Our target is a bacterial YgiT-type zinc finger domain-containing protein.

Here is its sequence: MSDPCPFCGHQQMDSKQVEYIHRSGEQLMVVTEVPCLECEFCGERYFEAKVLKRIEADFEAIQSGARKPVKTIQAPVEAYSSL

And here is our starting minibinder: GDFHAMLPLTIDDDGNYTFTVDDDDGDVNLSDDTKREIASILIERAEDETLIKFTITDDNGNTYTAYAQRNSSHGTLRFLIYLEKVD

Here is the predicted structure of the unmutated complex.
Amino acid sequence: MSDPCPFCGHQQMDSKQVEYIHRSGEQLMVVTEVPCLECEFCGERYFEAKVLKRIEADFEAIQSGARKPVKTIQAPVEAYSSL
Amino acid sequence: GDFHAMLPLTIDDDGNYTFTVDDDDGDVNLSDDTKREIASILIERAEDETLIKFTITDDNGNTYTAYAQRNSSHGTLRFLIYLEKVD
């Protein structure tokens, strides 16, 4: 008993845990095992409000130094025009 | 407050928007001006942010924290917007 996809109307949504990349300008935060619903037809992913609030709050806490991340990674950045 | 509304918004390549703000479960009252402001914020910030948090005030003076989840399809921007009323 789930709502249809809010954009395409398809009735079947898959419950999944996914890797979520929170992006804010030049700052990235990778969050693993995030629960979402994914539309079987169009592939759009939908996250509950409580999940989004938690991710946003965690991001703010890490940016302010109030919380340290579990681990960090380095990601190279390339401009296509330089390749 | 702790009101939540889940509202789909679509913005096409020309900047036209279809915004279905429907308050089934609460007191959210969004005027055309407020809807236009929301769309403008999201158009401006969507390239750099995957989750967009901002504050909006409706025409009645109610303030909301908005959490806009960016969804995308070819040629359009899509958002699913949650509103939480701020006291």

Every structure and binding outcome you will meet comes from a model; none has been measured.

## Candidate 1: D48Y+T50H

We begin with D48Y+T50H. Binder D48 makes a backbone hydrogen bond with target G25, while binder T50, in the adjoining loop, bonds to the backbone of target I21 and R23.

Predicted affinity is lower, so the starting design remains our baseline. Those bonds disappear: the tyrosine only grazes the target, and the histidine merely leans on R23. Perhaps rings are too bulky for this close approach, though we cannot say which mutation matters more.

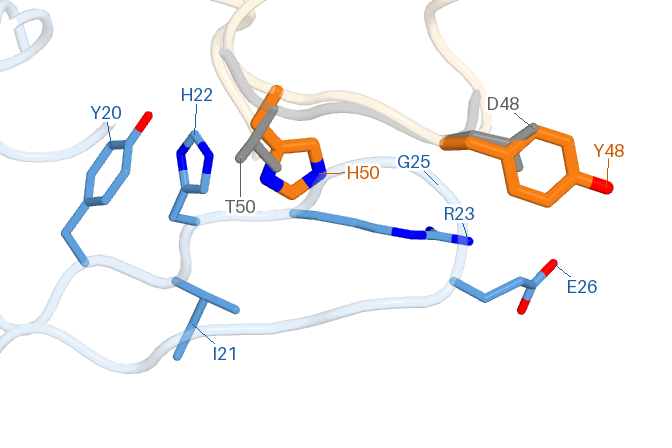
D48Y+T50H near target I21, R23 and G25, with old side chains gray, new ones orange and target residues blue. Dashes in these pictures mark polar contacts in a single prediction; the text goes by what most predictions agree on, which may be fewer bonds.

## Candidate 2: P8L

Now take P8L, in the binder's first strand, where proline rests against target F7.

This scores above the baseline, and we keep it. Leucine reaches both P6 and F7 of the target, although binder L80 lets go of P6. The longer side chain probably covers this hydrophobic patch better.

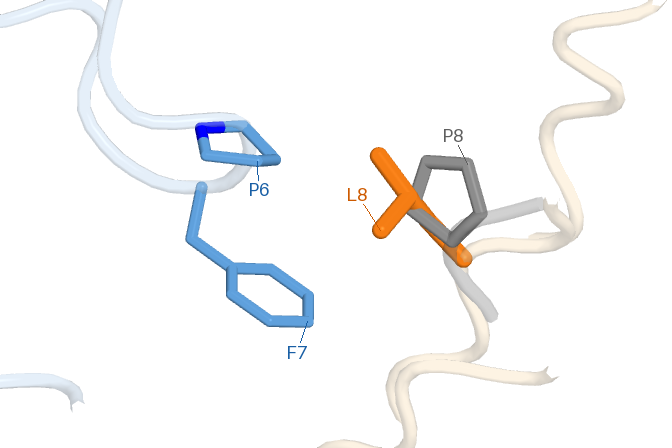
P8L beside target P6 and F7.

## Candidate 3: E49Y+Q69M+R78Y+E84L

Binder E49 is peripheral, but Q69 bonds to the target's F47 backbone, and binder R78 and E84 form salt bridges with target E44 and K53, respectively.

Replacing them together scores far below the baseline. The model cannot place the binder reliably, so we have no new contacts to read. Removing so much polar pairing is a plausible cause.

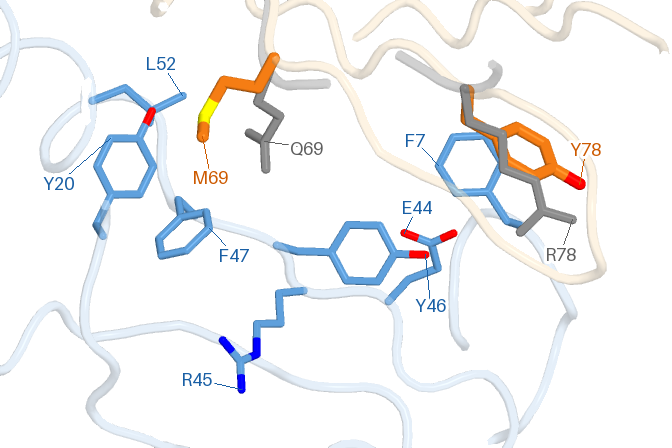
Q69M+R78Y laid onto the baseline's pose, near target F7, E44 and F47.

## Candidate 4: R78W

What about R78W alone? This arginine, in the binder's fifth strand, touches target F7 and pairs with target E44.

The mutation is predicted to be harmless, but brings no gain and is left behind. Tryptophan lies against target F7, E44 and Y46. That added contact may be offset by losing the salt bridge and binder L8's hold on target P6 and F7.

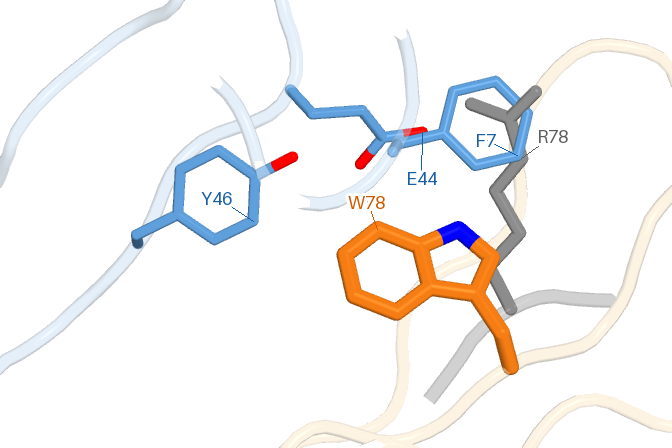
R78W with target F7, E44 and Y46.

## Candidate 5: T50N+E84D

Next comes T50N+E84D. Binder T50 lies along target Y20 to R23, bonding to the backbone, and binder E84 pairs with target K53.

Predicted affinity is higher, and both mutations join the baseline. Asparagine preserves the backbone bonds, while aspartate keeps the salt bridge and nestles against the lysine. Elsewhere, the binder's own K53 gains a salt bridge to target E60, and binder D2 and Y67 add contacts. The fit may be closer overall, but we cannot divide the credit.

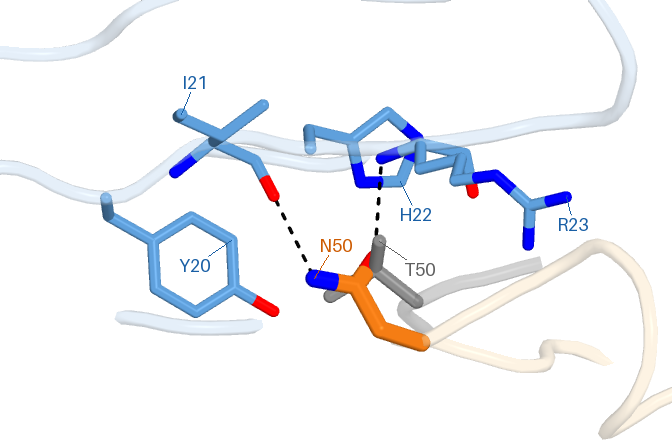
T50N alongside target Y20 through R23.

## Candidate 6: D48L+N50L+Q69Y+S72Y

Here, binder D48 and N50 bond along the target's I21 to G25 stretch. Binder Q69 bonds to target F47, and binder S72 only brushes target E44.

The combination is predicted to be very harmful. Y69 retains the bond to F47 and Y72 stays peripheral, but neither leucine keeps its predecessor's hydrogen bonds, and D48's salt bridge to target R23 goes too. Losing that polar attachment is the likeliest explanation.

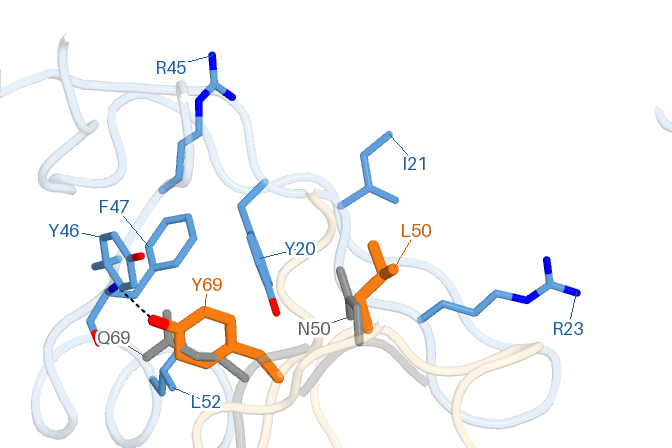
N50L+Q69Y near target I21, R23, Y46 and F47.

## Candidate 7: L8F+L51M+Y67F+S73N

Consider where these sit. Binder L8 covers target P6 and F7, L51 nestles among target H22, L52, I55 and E56, Y67 meets target K53 and E56, and S73 skims target E44.

This candidate scores below the baseline. Methionine loses I55 and F67 loses E56, while F8 and N73 find no new partners. The salt bridge to target E60 also disappears, suggesting a poorer fit along the target's helix.

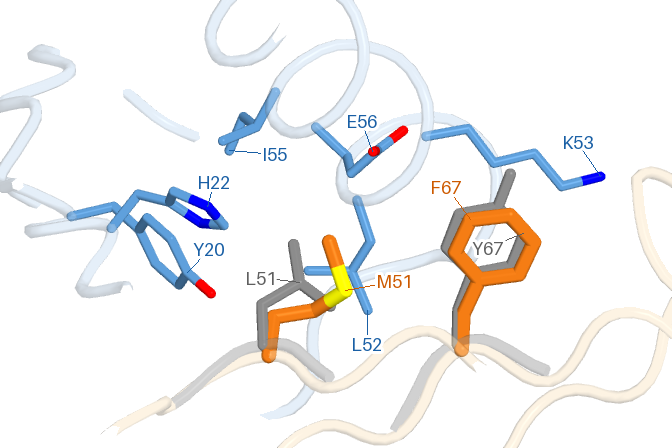
L51M+Y67F facing target H22, L52, K53, I55 and E56.

## Candidate 8: R70K+N71L+S72E+S73K

Now we move to the binder's fourth strand and the following loop. N71 touches target F7 and hydrogen-bonds to target E44 and the R45 backbone. Binder S72 and S73 hardly reach E44, and R70 has no stable partner.

Predicted affinity is higher, and we carry all four forward. Leucine settles against target F7, E44 and Y46, the backbones of binder E72 and K73 bond to E44, and binder H74 meets target C42. Better packing and an anchored loop seem to outweigh any repulsion between binder K70 and nearby target R23.

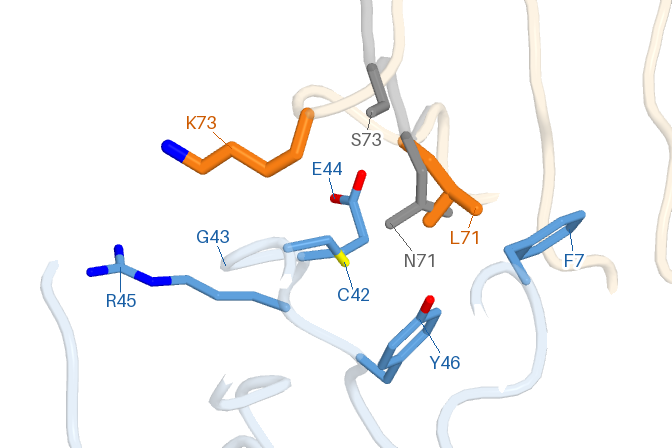
N71L+S73K with target F7 and C42 through Y46.

## Candidate 9: L9E+N50F+E72K+D84N

Binder L9 scarcely meets target F7. The others have polar roles: N50 bonds to target I21 and R23, E72 bonds through its backbone to target E44, and D84 pairs with target K53.

Predicted affinity is far lower, and no dependable binding arrangement emerges. We can only suspect the causes: phenylalanine has no hydrogen-bonding side chain, and a neutral residue at 84 cannot make a salt bridge.

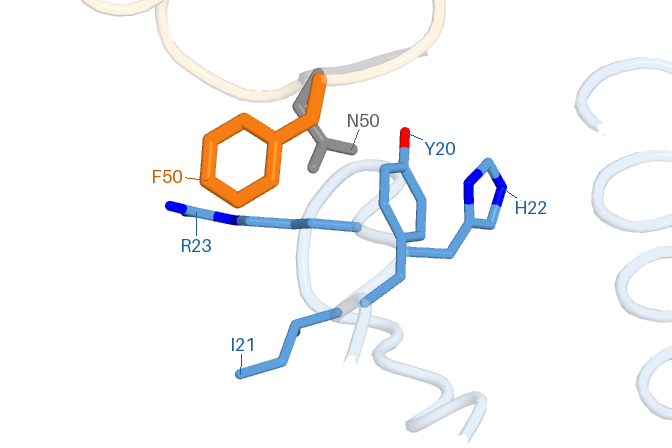
N50F with target Y20 through R23.

## Candidate 10: L8F+L51I

Both binder leucines here occupy largely hydrophobic sites: L8 on target P6 and F7, and L51, in the third strand, against target H22, L52 and I55.

The pair is predicted to be harmful. Isoleucine keeps those neighbours and adds target Y20, but phenylalanine loses F7, and binder L80 leaves target Y46. Shape may matter here as well as hydrophobicity, though neither mutation is isolated.

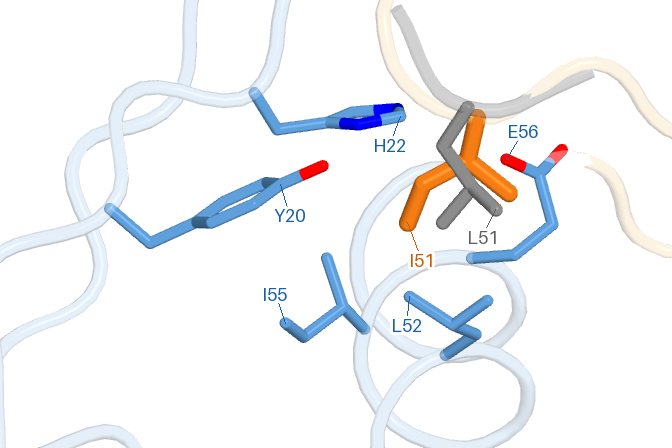
L51I among target Y20, H22, L52, I55 and E56.

## Candidate 11: K73Y

K73Y changes a binder loop residue that lies against target G43 and E44, its backbone bonding to the latter.

It scores below the baseline. Tyrosine still touches E44, but the bond and the G43 contact are gone. A flexible, positive side chain probably suits this acidic spot better than a rigid ring.

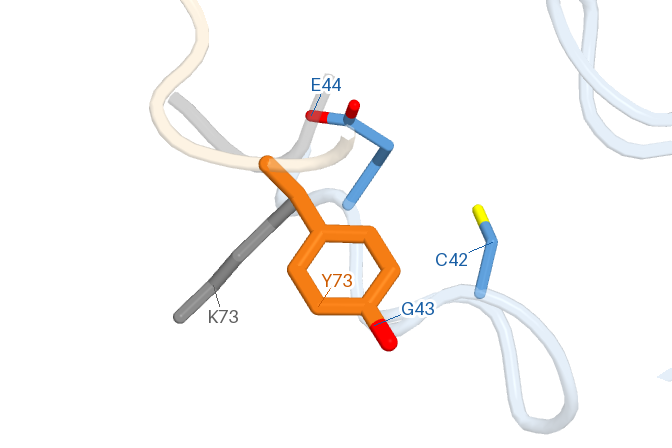
K73Y beside target C42, G43 and E44.

## Candidate 12: K53R+L71N

Binder K53 touches target E56 and pairs with target E60. Binder L71, which returns here to asparagine, sits against target F7, E44 and Y46.

Predicted affinity comes out lower. Arginine reproduces the lysine's contacts, whereas asparagine loses Y46, and neighbouring binder E72 loses its bond to E44. That points toward position 71 without proving it.

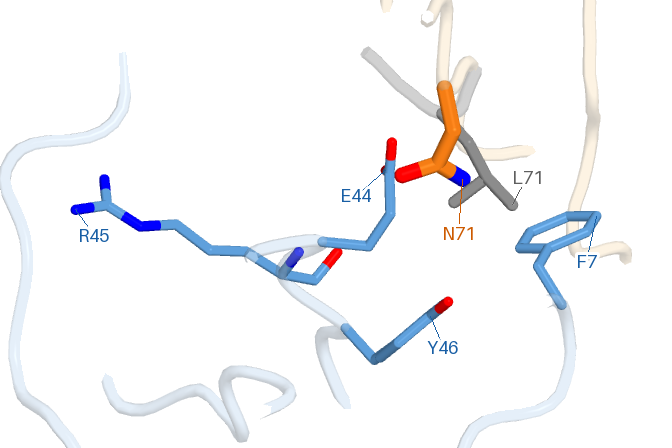
L71N near target F7, E44, R45 and Y46.

## Candidate 13: D48Y+L80E

Binder D48, in the helix, bonds through its backbone to target R23 and G25. Binder L80, in the fifth strand, rests on target Y46.

Together these mutations score far below the baseline. Tyrosine retains only the G25 bond, and glutamate remains against Y46. Placing a charge in that hydrophobic setting is probably costly, and the bulky ring at 48 may contribute.

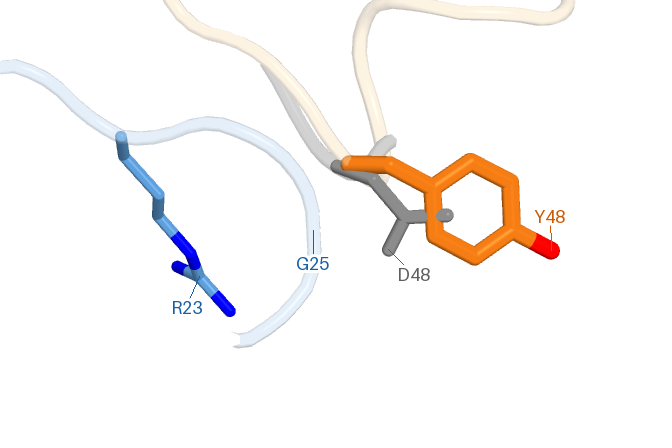
D48Y next to target R23 and G25.

## Candidate 14: L8I+L80V

What if the side chains branch closer to the backbone? L8I+L80V does that where binder L8 covers target P6 and F7 and binder L80 meets target Y46.

The change is predicted to be harmful. Valine still reaches Y46, but isoleucine loses F7 and only grazes P6. Leucine's shape seems better able to span that patch, although valine may share the blame.

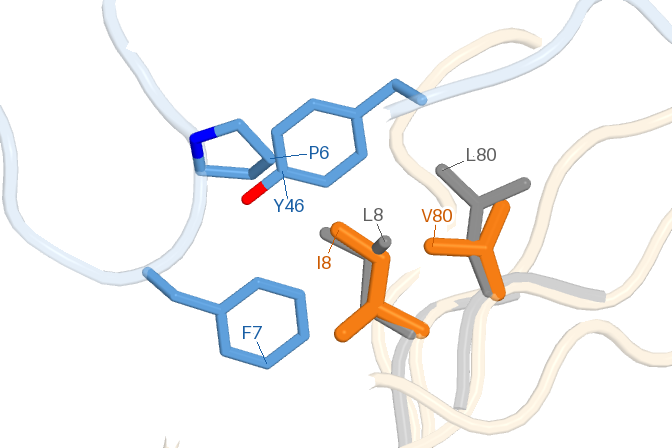
L8I+L80V with target P6, F7 and Y46.

## Candidate 15: G1S+I43K

G1S changes the binder's first residue, and I43K lies in its helix. Neither original residue has a lasting contact with the target.

This candidate scores above the baseline and replaces it. The new residues do not engage the target either, and binder L80 loses touch with target Y46. The contacts do not explain this gain.

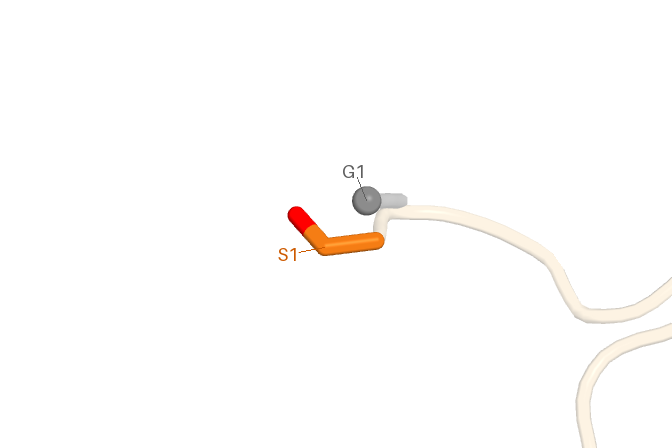
G1S, with no target residue near enough to draw.

## Candidate 16: L71N

Now we have L71N by itself, removing the binder leucine that contacts target F7, E44 and Y46.

Predicted affinity is lower. Asparagine hydrogen-bonds to target E44 and the R45 backbone, but gives up both aromatic rings, and binder Q69 loses its own bond to R45. With the mutation isolated, we can infer that hydrophobic packing is worth more here than those new bonds.

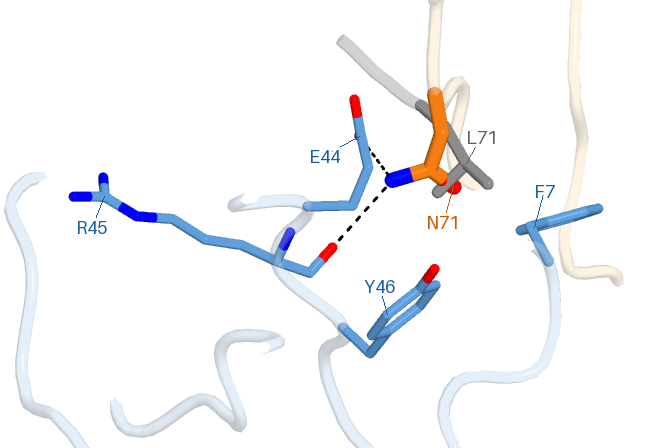
L71N amid target F7, E44, R45 and Y46.

## Candidate 17: L8K+D48V

We return to binder L8, on target P6 and F7, and binder D48, whose backbone bonds to target R23 and G25.

Predicted affinity is about unchanged, so the baseline stays. Lysine covers the same patch, presumably with its hydrocarbon stem, and bonds to the P6 backbone. Valine keeps the G25 contacts but loses R23. Both may be tolerated, or their effects may cancel.

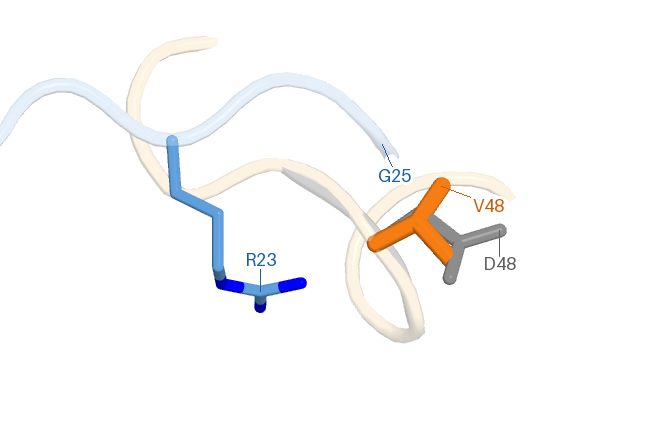
D48V beside target R23 and G25.

## Candidate 18: E49W+K73T

These mutations fall in binder loops, where E49 touches target S24 and K73 holds target G43 and E44.

The pair is predicted to be strongly harmful. Yet tryptophan adds target G25, and threonine, though losing G43, bonds to E44. Elsewhere, binder L51 loses target E56 and binder Q69 its bond to target R45. The binder may have shifted, but the contacts hardly explain so large a drop.

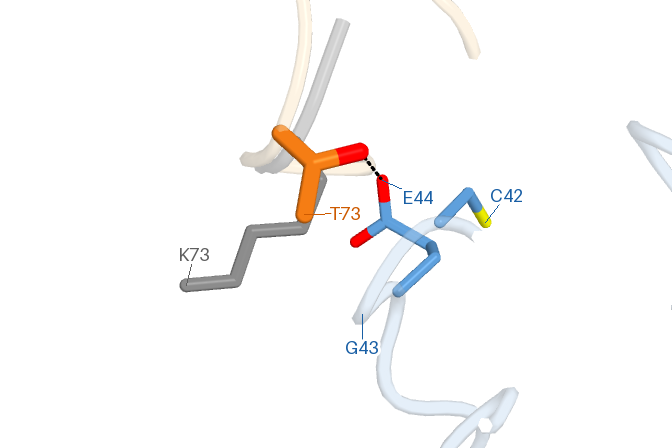
K73T near target C42, G43 and E44.

## What this target wants

Our best design is candidate 15, which carries G1S+P8L+I43K+T50N+R70K+N71L+S72E+S73K+E84D. Its predicted affinity is far higher than the starting design's, and its interface is modelled with confidence.

Here is its sequence: SDFHAMLLLTIDDDGNYTFTVDDDDGDVNLSDDTKREIASILKERAEDENLIKFTITDDNGNTYTAYAQKLEKHGTLRFLIYLDKVD

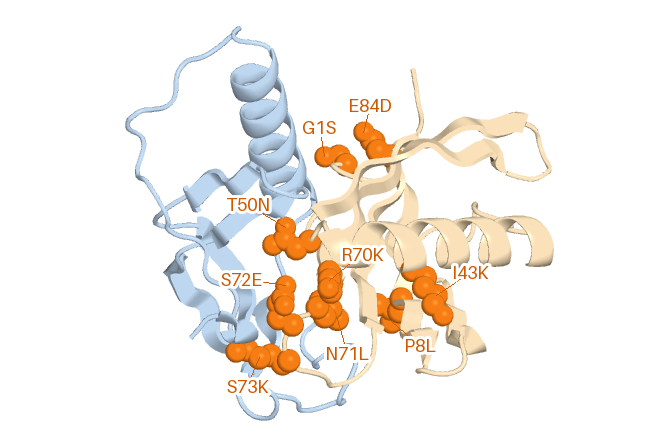
The final complex, with the target pale blue, the binder pale orange and side chains changed from the start as orange spheres.

So what do the predictions favor? First, hydrophobic cover for target P6, F7 and Y46. Leucines at binder positions 8 and 71 have the clearest support, each from a single mutation, although lysine may also serve at 8.

Second, they favor hydrogen bonds to the target's backbone: a small polar residue, such as asparagine, at binder position 50 for target I21 and R23, and binder Q69 and Y82 for target F47. Binder position 48 works mainly through its own backbone and appears to accept valine as well as aspartate.

Third, they favor leucine at binder position 51 and tyrosine at 67 against the target's helix, along with complementary charges: an acid at 84 for target K53, a base at 53 for target E60, and lysine at 73 beside target E44.

They disfavor asparagine at binder position 71 and tyrosine at 73. With less certainty, because these mutations come in groups, they also argue against rings at 8, 48 or 50, leucine at 50, a charge at 80, and removing the acid at 84.